# Editing a minibinder against flagellar protein FlgN

The target is flagellar protein FlgN from the Terrabacteria group.

Target sequence: MHMGSTAGQLRQILERELAIHRELLRLARSRHLLLKQGRFDEAADLAVLEAAYIVTLRELEARRRQLRHKTSTTVPDVATFTRQIATLVRGLGAVERANRTLWSERVLAPALAAIASASTSQAQARLN

Starting binder sequence: MRKLLRLIEEFLELVKGVESTDDPEAVIRAVSAKWGEIQDGLDASFDAPPDDDDGDDYSSYYFAWKLLDVIQAEFRREFRRRRR

This is the structural model for those sequences.
């Protein structure tokens, strides 16, 4: 006997996945504000919470794949969940792109310039 | 995913080399170029989300993004330590 409805289990997994995608977008937006404010360590701290959500998402996706092998038919409302998730993914991508740009401009570029200056001064001292 | 992880590993190795190089300008160019390759790869993954037939999952793309956030944090900690 199959344990309960496979369609019902797939729907429950998709609901949890959708909730996680929403949380990831919320956290990415929070990081954007922190980066704009120059609060780089606080922005980095949110990555730990985001990683925990991603691990849970990976588990849900794996379970969804396993259940889909047991059915060949599309579950009702799956297309709606898929579209909502895709919309959130696109929004998350845009926010993450903006976050990477801020980090590059405010952290990476200045750090590389400082390293170049320190290395040049060191080489000049050796020649003197 | 495999490509992105390889790029991130290469980026980290280039950054480690900055302390021991006799040619810092070349290392900085290599670091900047590798960062650009990573950004291009991430942007491509955002523009081509997986579907059921591909077998790709969103968590794999997000995990690569979070590895990058970890690298950013470690880079910043190391840079702060050296600048003190």
């Amino acid at each position: 006997m199959h344990m309960g409805s496979t369609a019902g289990q797939l729907r429950q997994i998709l609901e949890r996945e959708l909730a996680i995608h929403r949380e990831l977008l919320r956290l990415a937006r929070s990081r954007h504000l922190l980066l704009k404010q120059g609060r780089f360590d606080e922005a980095a701290d949110l990555a730990v919470l985001e990683a925990a959500y991603i691990v849970t998402l990976r588990e849900l996706e794996a379970r969804r794949r396993q259940l889909r092998h047991k059915t060949s038919t599309t579950v009702p409302d799956v297309a709606t969940f898929t579209r909502q998730i895709a919309t959130l993914v696109r929004g998350l991508g845009a926010v993450e792109r903006a976050n990477r740009t801020l980090w590059s401009e405010r952290v990476l570029a200045p750090a590389l310039a400082a390293i170049a200056s320190a290395s040049t001064s060191q080489a000049q001292a050796r020649l003197n | 995913m495999r490509k992105l992880l390889r790029l991130i590993e290469e980026f980290l190795e280039l950054v480690k080399g900055v302390e021991s190089t006799d040619d810092p300008e070349a290392v900085i160019r290599a670091v900047s170029a590798k960062w650009g390759e990573i950004q291009d790869g991430l942007d491509a993954s955002f523009d081509a989300p997986p579907d059921d037939d591909d077998g790709d999952d969103y968590s794999s793309y997000y995990f690569a993004w979070k590895l990058l956030d970890v690298i950013q944090a470690e880079f910043r900690r190391e840079f702060r330590r050296r600048r003190r």

All structures and binding outcomes here are computed predictions, and none has been measured.

## Trial 1: Phe46 to Trp and Asp57 to Tyr

Changing Phe46 to Trp and Asp57 to Tyr is predicted to make the binder neither tighter nor looser than the starting design, our first incumbent. On binder helix 2, the larger ring at 46 keeps target Gly93 and trades Glu96 for Val89. On helix 3, removing Asp57 ends both a like-charge approach to target Glu61 and a salt bridge to Arg65, changes that may cancel. Neither edit is kept.

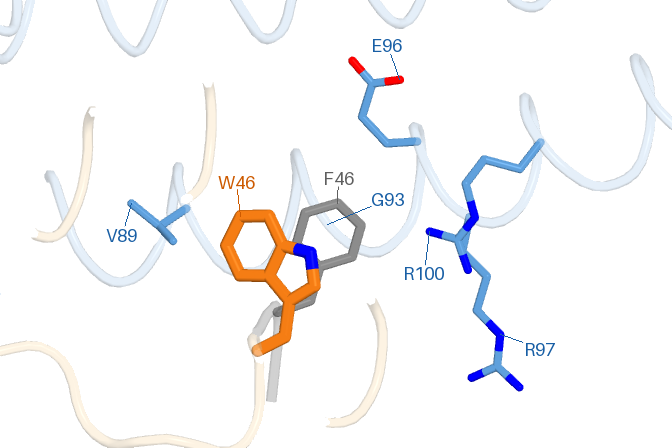
Phe46 to Trp, with the old side chain gray, the new one orange, and target residues including Val89, Gly93 and Glu96 blue. Dashes in these pictures mark polar contacts in a single prediction; the text goes by what most predictions agree on, which may be fewer bonds.

## Trial 2: Ile28 to Phe and Tyr62 to Met

With Ile28 to Phe and Tyr62 to Met, the target is predicted to find the binder a far looser partner. In the incumbent, Ile28 rests against target Leu112 and Ala116, while Tyr62 hydrogen-bonds to target His21 amid Leu24, Ile54, Leu57 and Leu92. The variant cannot be placed reliably, and either edit could be responsible. Both are dropped.

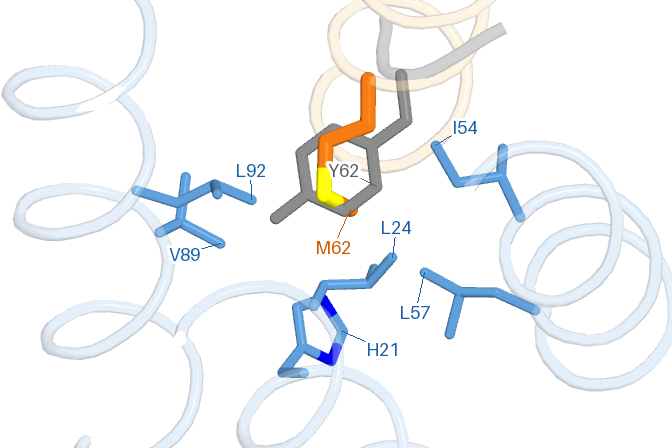
Tyr62 to Met among target His21, Leu24, Ile54, Leu57 and Leu92.

## Trial 3: Phe46 to Pro and Tyr58 to Phe

Following Phe46 to Pro and Tyr58 to Phe, the modelled complex is about equally stable. Proline gives up target Gly93 and Glu96. The ring at binder position 58 leaves target His21, keeps Ile85 and Val89, and adds Thr82 and Ala86. New salt bridges from binder Asp56 to target Arg64 and Arg68 may offset the losses. The incumbent stays.

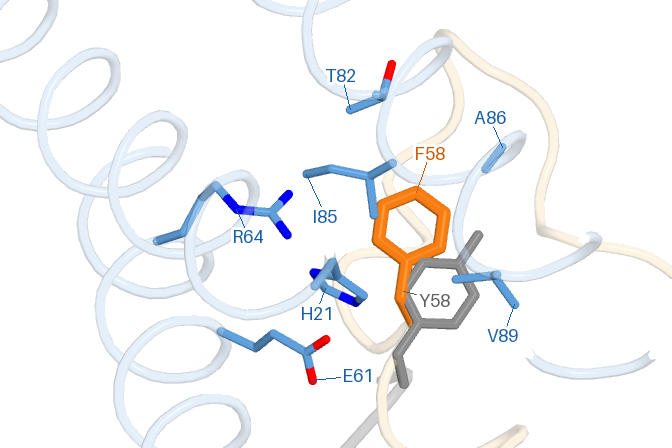
Tyr58 to Phe near target His21, Thr82, Ile85, Ala86 and Val89.

## Trial 4: Arg80 to Asn

The Arg80 to Asn variant is expected to bind about as strongly as the incumbent. Near the end of binder helix 3, the short, neutral asparagine loses arginine's salt bridge to target Asp41. That bridge seems dispensable, although gains elsewhere, including binder Asp56 pairing with target Arg64, may compensate. The edit is not kept.

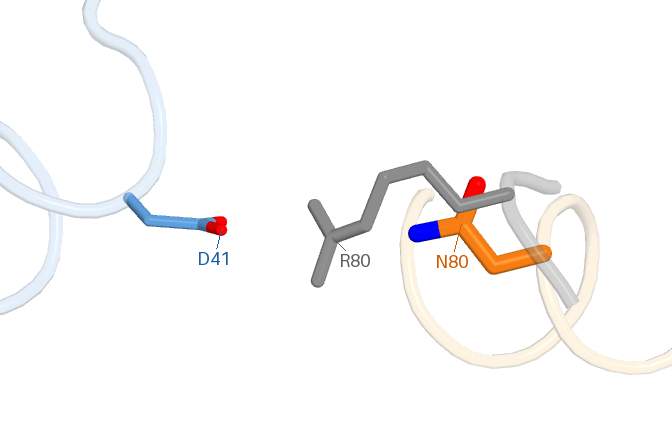
Arg80 to Asn beside target Asp41.

## Trial 5: Ser59 to His

Given Ser59 to His, the binder is predicted to bind the target worse. Early in helix 3, the serine fits against target Leu57 and Arg58 and hydrogen-bonds to Glu61 through both backbone and side chain. Histidine holds none of these contacts, and binder Tyr62 loses target Leu24 and Leu92, suggesting that the bulkier ring displaces this stretch of helix. Serine stays.

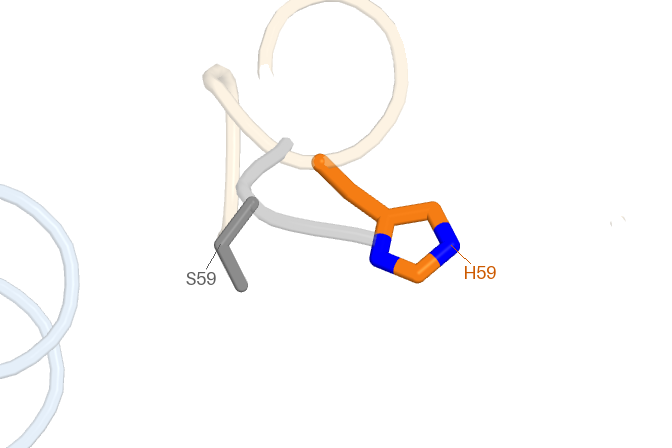
Ser59 to His, with the old binder laid onto the new pose and no target residue close enough to draw.

## Trial 6: Tyr58 to Glu

Tyr58 to Glu is expected to make the binder looser than the incumbent. The tyrosine lies against target His21, Ile85 and Val89, whereas glutamate touches target Arg58 instead. Since phenylalanine is tolerated in the paired edit of trial 3, this largely nonpolar patch probably suits a ring better than a charge. Tyrosine stays.

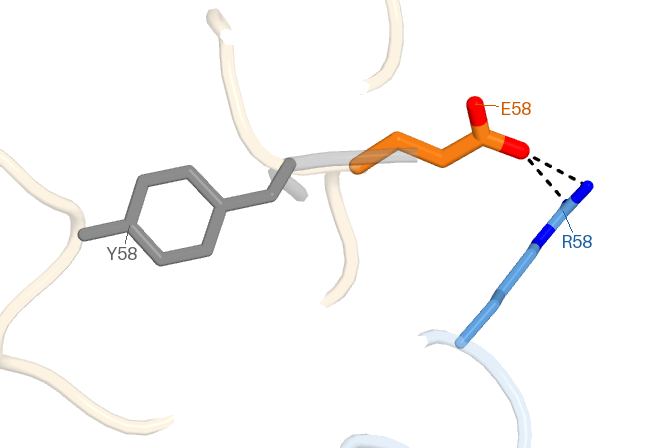
Tyr58 to Glu near target Arg58, with the old binder laid onto the new pose.

## Trial 7: Phe63 to Ile and Phe75 to Tyr

If Phe63 to Ile and Phe75 to Tyr are built in, the target is expected to find the binder a looser partner. Binder position 63 shifts from target Ile54 to Arg58. Further along helix 3, Tyr75 keeps target Leu108 and Ala111 but loses Trp103 and Val107. Its hydroxyl may suit this greasy surface poorly, though the effects of the edits cannot be separated. Both are dropped.

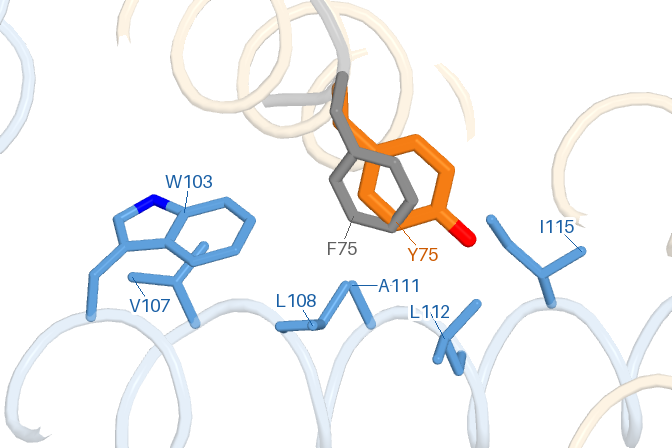
Phe75 to Tyr near target Trp103, Val107, Leu108 and Ala111.

## Trial 8: Asp43 to Ala and Lys66 to Glu

After Asp43 to Ala and Lys66 to Glu, the predicted complex is far less stable. In the incumbent, Asp43 forms salt bridges with target Arg97 and Arg100, and binder Lys66 pairs with target Glu50. Alanine removes a charge, and glutamate would set acid against acid. This explanation is only an inference, because the variant has no dependable bound structure. The incumbent stays.

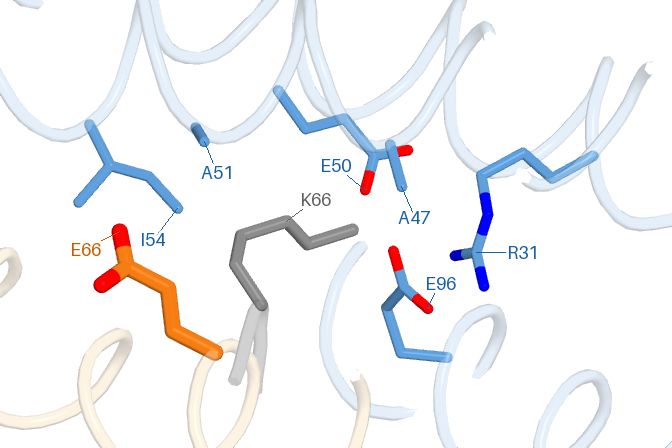
Lys66 to Glu near target Arg31, Glu50, Ile54 and Glu96.

## Trial 9: Asp43 to Ala and Asp69 to Asn

The variant with Asp43 to Ala and Asp69 to Asn is predicted to bind less strongly. Alanine loses the salt bridges to the target arginines and merely grazes Arg100. Binder Asn69 replaces an acid close to target Glu50 and Glu96 with an amide that hydrogen-bonds to Glu50. That looks favorable, so the lost bridges are the likelier cause, though neither edit is tested alone. Both are dropped.

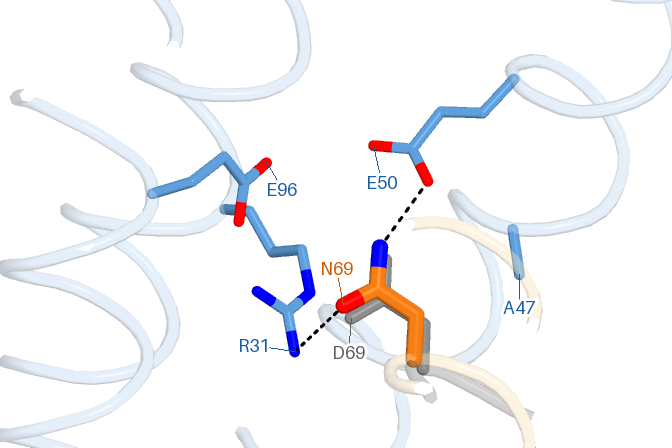
Asp69 to Asn near target Arg31, Ala47, Glu50 and Glu96.

## Trial 10: Phe46 to Tyr and Ser59 to Asn

With Phe46 to Tyr and Ser59 to Asn, the binder is expected to bind much as before. Its Tyr46 keeps target Gly93 and exchanges Glu96 for Val89 and Leu92. Its Asn59 only brushes target Arg58 and Glu61, without serine's hydrogen bonds. Added nonpolar contact may balance that loss. Neither edit is carried forward.

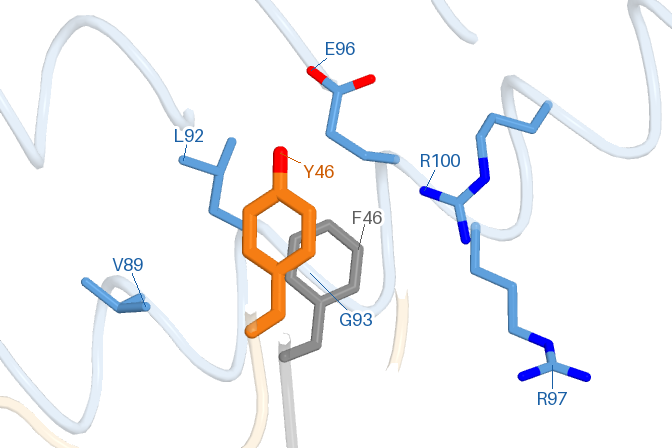
Phe46 to Tyr near target Val89, Leu92, Gly93 and Glu96.

## Trial 11: Ser59 to Trp

Ser59 to Trp is predicted to yield a looser binder than the incumbent. Tryptophan reaches target His21 and still touches Leu57 and hydrogen-bonds to Glu61, but binder positions 58 and 59 lose their backbone hydrogen bonds to that glutamate. As with histidine, a large ring probably prevents the helix from seating closely. Serine stays.

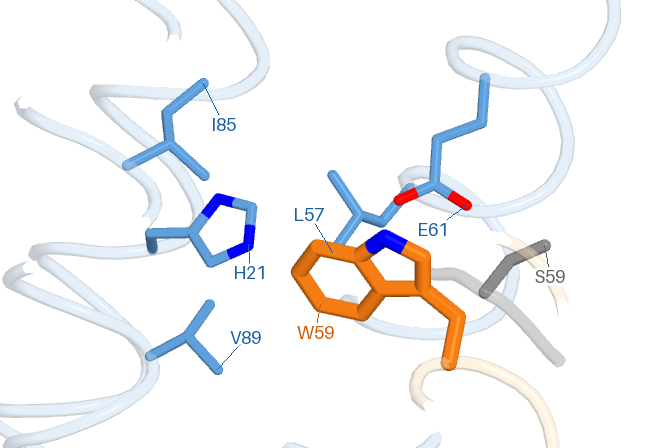
Ser59 to Trp near target His21, Leu57 and Glu61, with the old binder laid onto the new pose.

## Trial 12: Arg76 to Lys

With Arg76 to Lys, the target is predicted to find the binder an essentially unchanged partner. Lysine preserves the salt bridge from helix 3 to target Asp41 while losing arginine's contact with Phe40 and Val107. A positive charge therefore appears sufficient here. The incumbent stays.

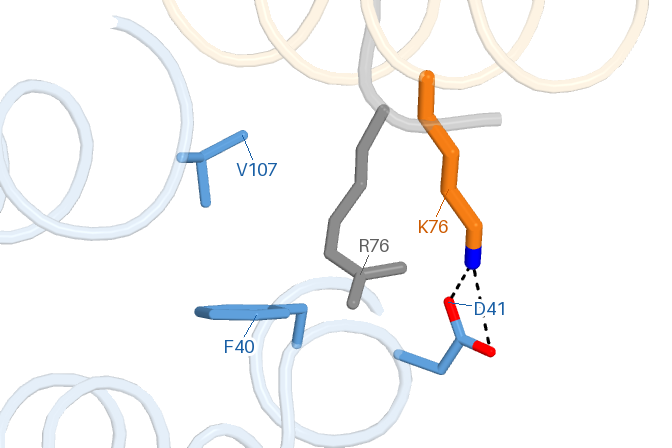
Arg76 to Lys near target Phe40, Asp41 and Val107.

## Trial 13: Gly55 to Arg and Arg80 to Asp

Following Gly55 to Arg and Arg80 to Asp, the modelled complex is more stable. Binder position 55, in a loop, makes no lasting target contact before or after, and Asp80 gives up the bridge to target Asp41. Binder Asp56 gains a salt bridge to target Arg64, but that also appears in trials 3 and 4 without a net benefit. The contacts leave this result unexplained. Both edits enter the new incumbent.

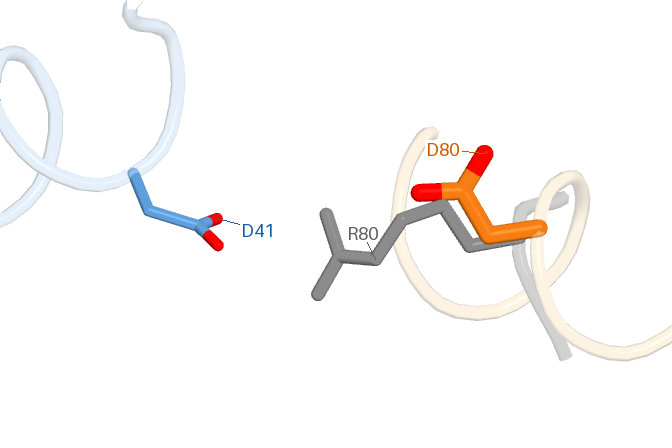
Arg80 to Asp beside target Asp41.

## Trial 14: Gln72 to Met

The Gln72 to Met variant is predicted to bind far more strongly than the incumbent. On binder helix 3, glutamine touches only target Trp103, whereas methionine also reaches Val107 and Leu108. Nearby, binder Val31 gains target Leu108, while binder Trp35 and Phe75 lose target Trp103. Methionine is similar in length to glutamine but nonpolar, so it plausibly covers this hydrophobic patch without the cost of burying an amide. The edit is carried forward.

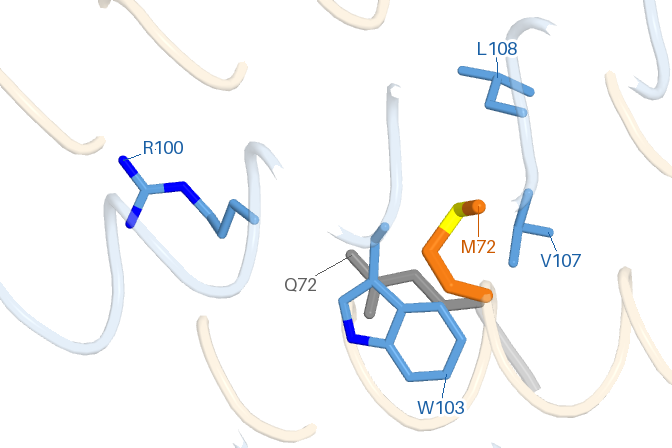
Gln72 to Met near target Arg100, Trp103, Val107 and Leu108.

## Trial 15: Phe79 to Trp

Given Phe79 to Trp, the binder is expected to bind the target better. Both rings, late in helix 3, lie against target Ala111 and Ile115. Elsewhere, binder Glu25 gains target Ile115 and a hydrogen bond to Ser119, while binder Phe11, Val18 and Glu19 lose contacts. The broader ring may cover the same nonpolar surface more fully and shift how the helices sit. This variant becomes the incumbent.

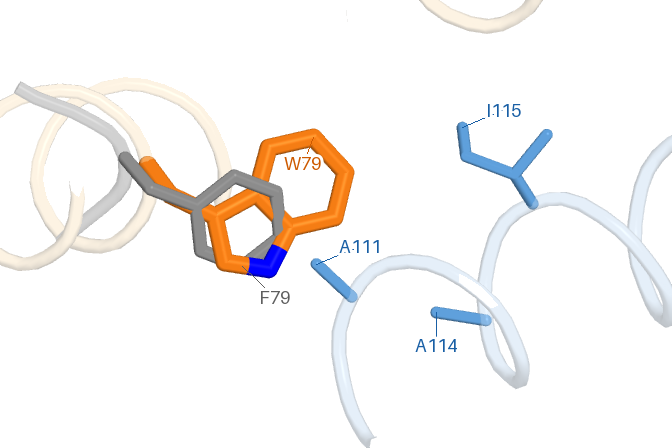
Phe79 to Trp near target Ala111, Ala114 and Ile115.

## Trial 16: Asp43 to Gln and Asp54 to Ser

Asp43 to Gln with Asp54 to Ser is predicted to make the binder far looser than the incumbent. Neutral glutamine touches target Arg97 but cannot replace the salt bridges to Arg97 and Arg100. In the binder loop, Ser54 loses only faint contact with target Arg65 and His69. The charge at 43 is the likelier explanation, though again it is not isolated. Both edits are dropped.

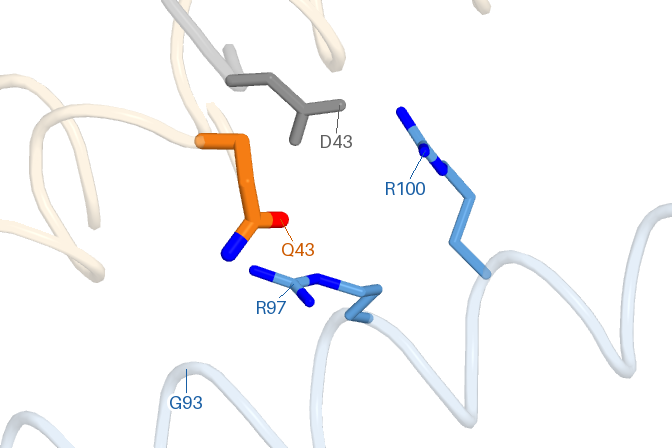
Asp43 to Gln near target Gly93, Arg97 and Arg100.

## The final design

The best design comes from trial 15 and carries Gly55 to Arg, Gln72 to Met, Phe79 to Trp and Arg80 to Asp. It is predicted to bind far better than the starting design.

Final binder sequence: MRKLLRLIEEFLELVKGVESTDDPEAVIRAVSAKWGEIQDGLDASFDAPPDDDDRDDYSSYYFAWKLLDVIMAEFRREWDRRRR

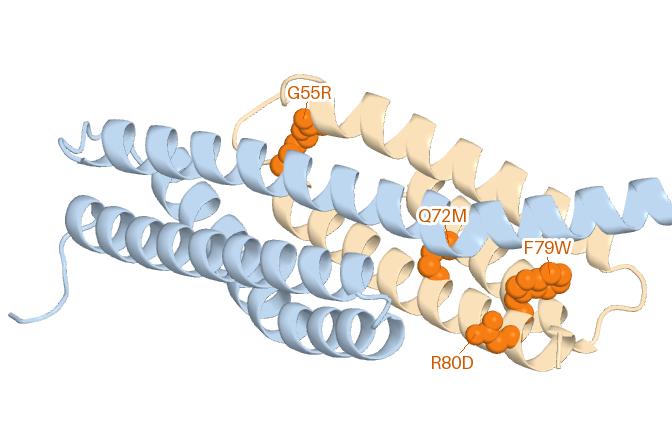
The final complex, with the target pale blue, the binder pale orange, and side chains that differ from the start as orange spheres.

## What FlgN wants from a binder

The predictions favor nonpolar coverage of the target helix from Trp103 to Ile115, especially by methionine at binder position 72 and tryptophan at 79, alongside Ile28, Trp35 and Phe75. They also favor keeping binder rings at 58, 62 and 63, against the target surface that includes His21, Ile54 and Val89, although only 58 is tested alone.

Among charges, the predictions favor an acid at binder position 43, facing target Arg97 and Arg100, and probably a base at binder position 66, facing target Glu50. Both conclusions rest on paired edits. Binder positions 46 and 80 appear permissive, and 76 accepts lysine or arginine.

The binder changes to avoid, on these predictions, are bulky rings in place of Ser59, an acid at 58 and neutralizing Asp43, with caution also due for charge reversal at 66 and a hydroxyl on Phe75.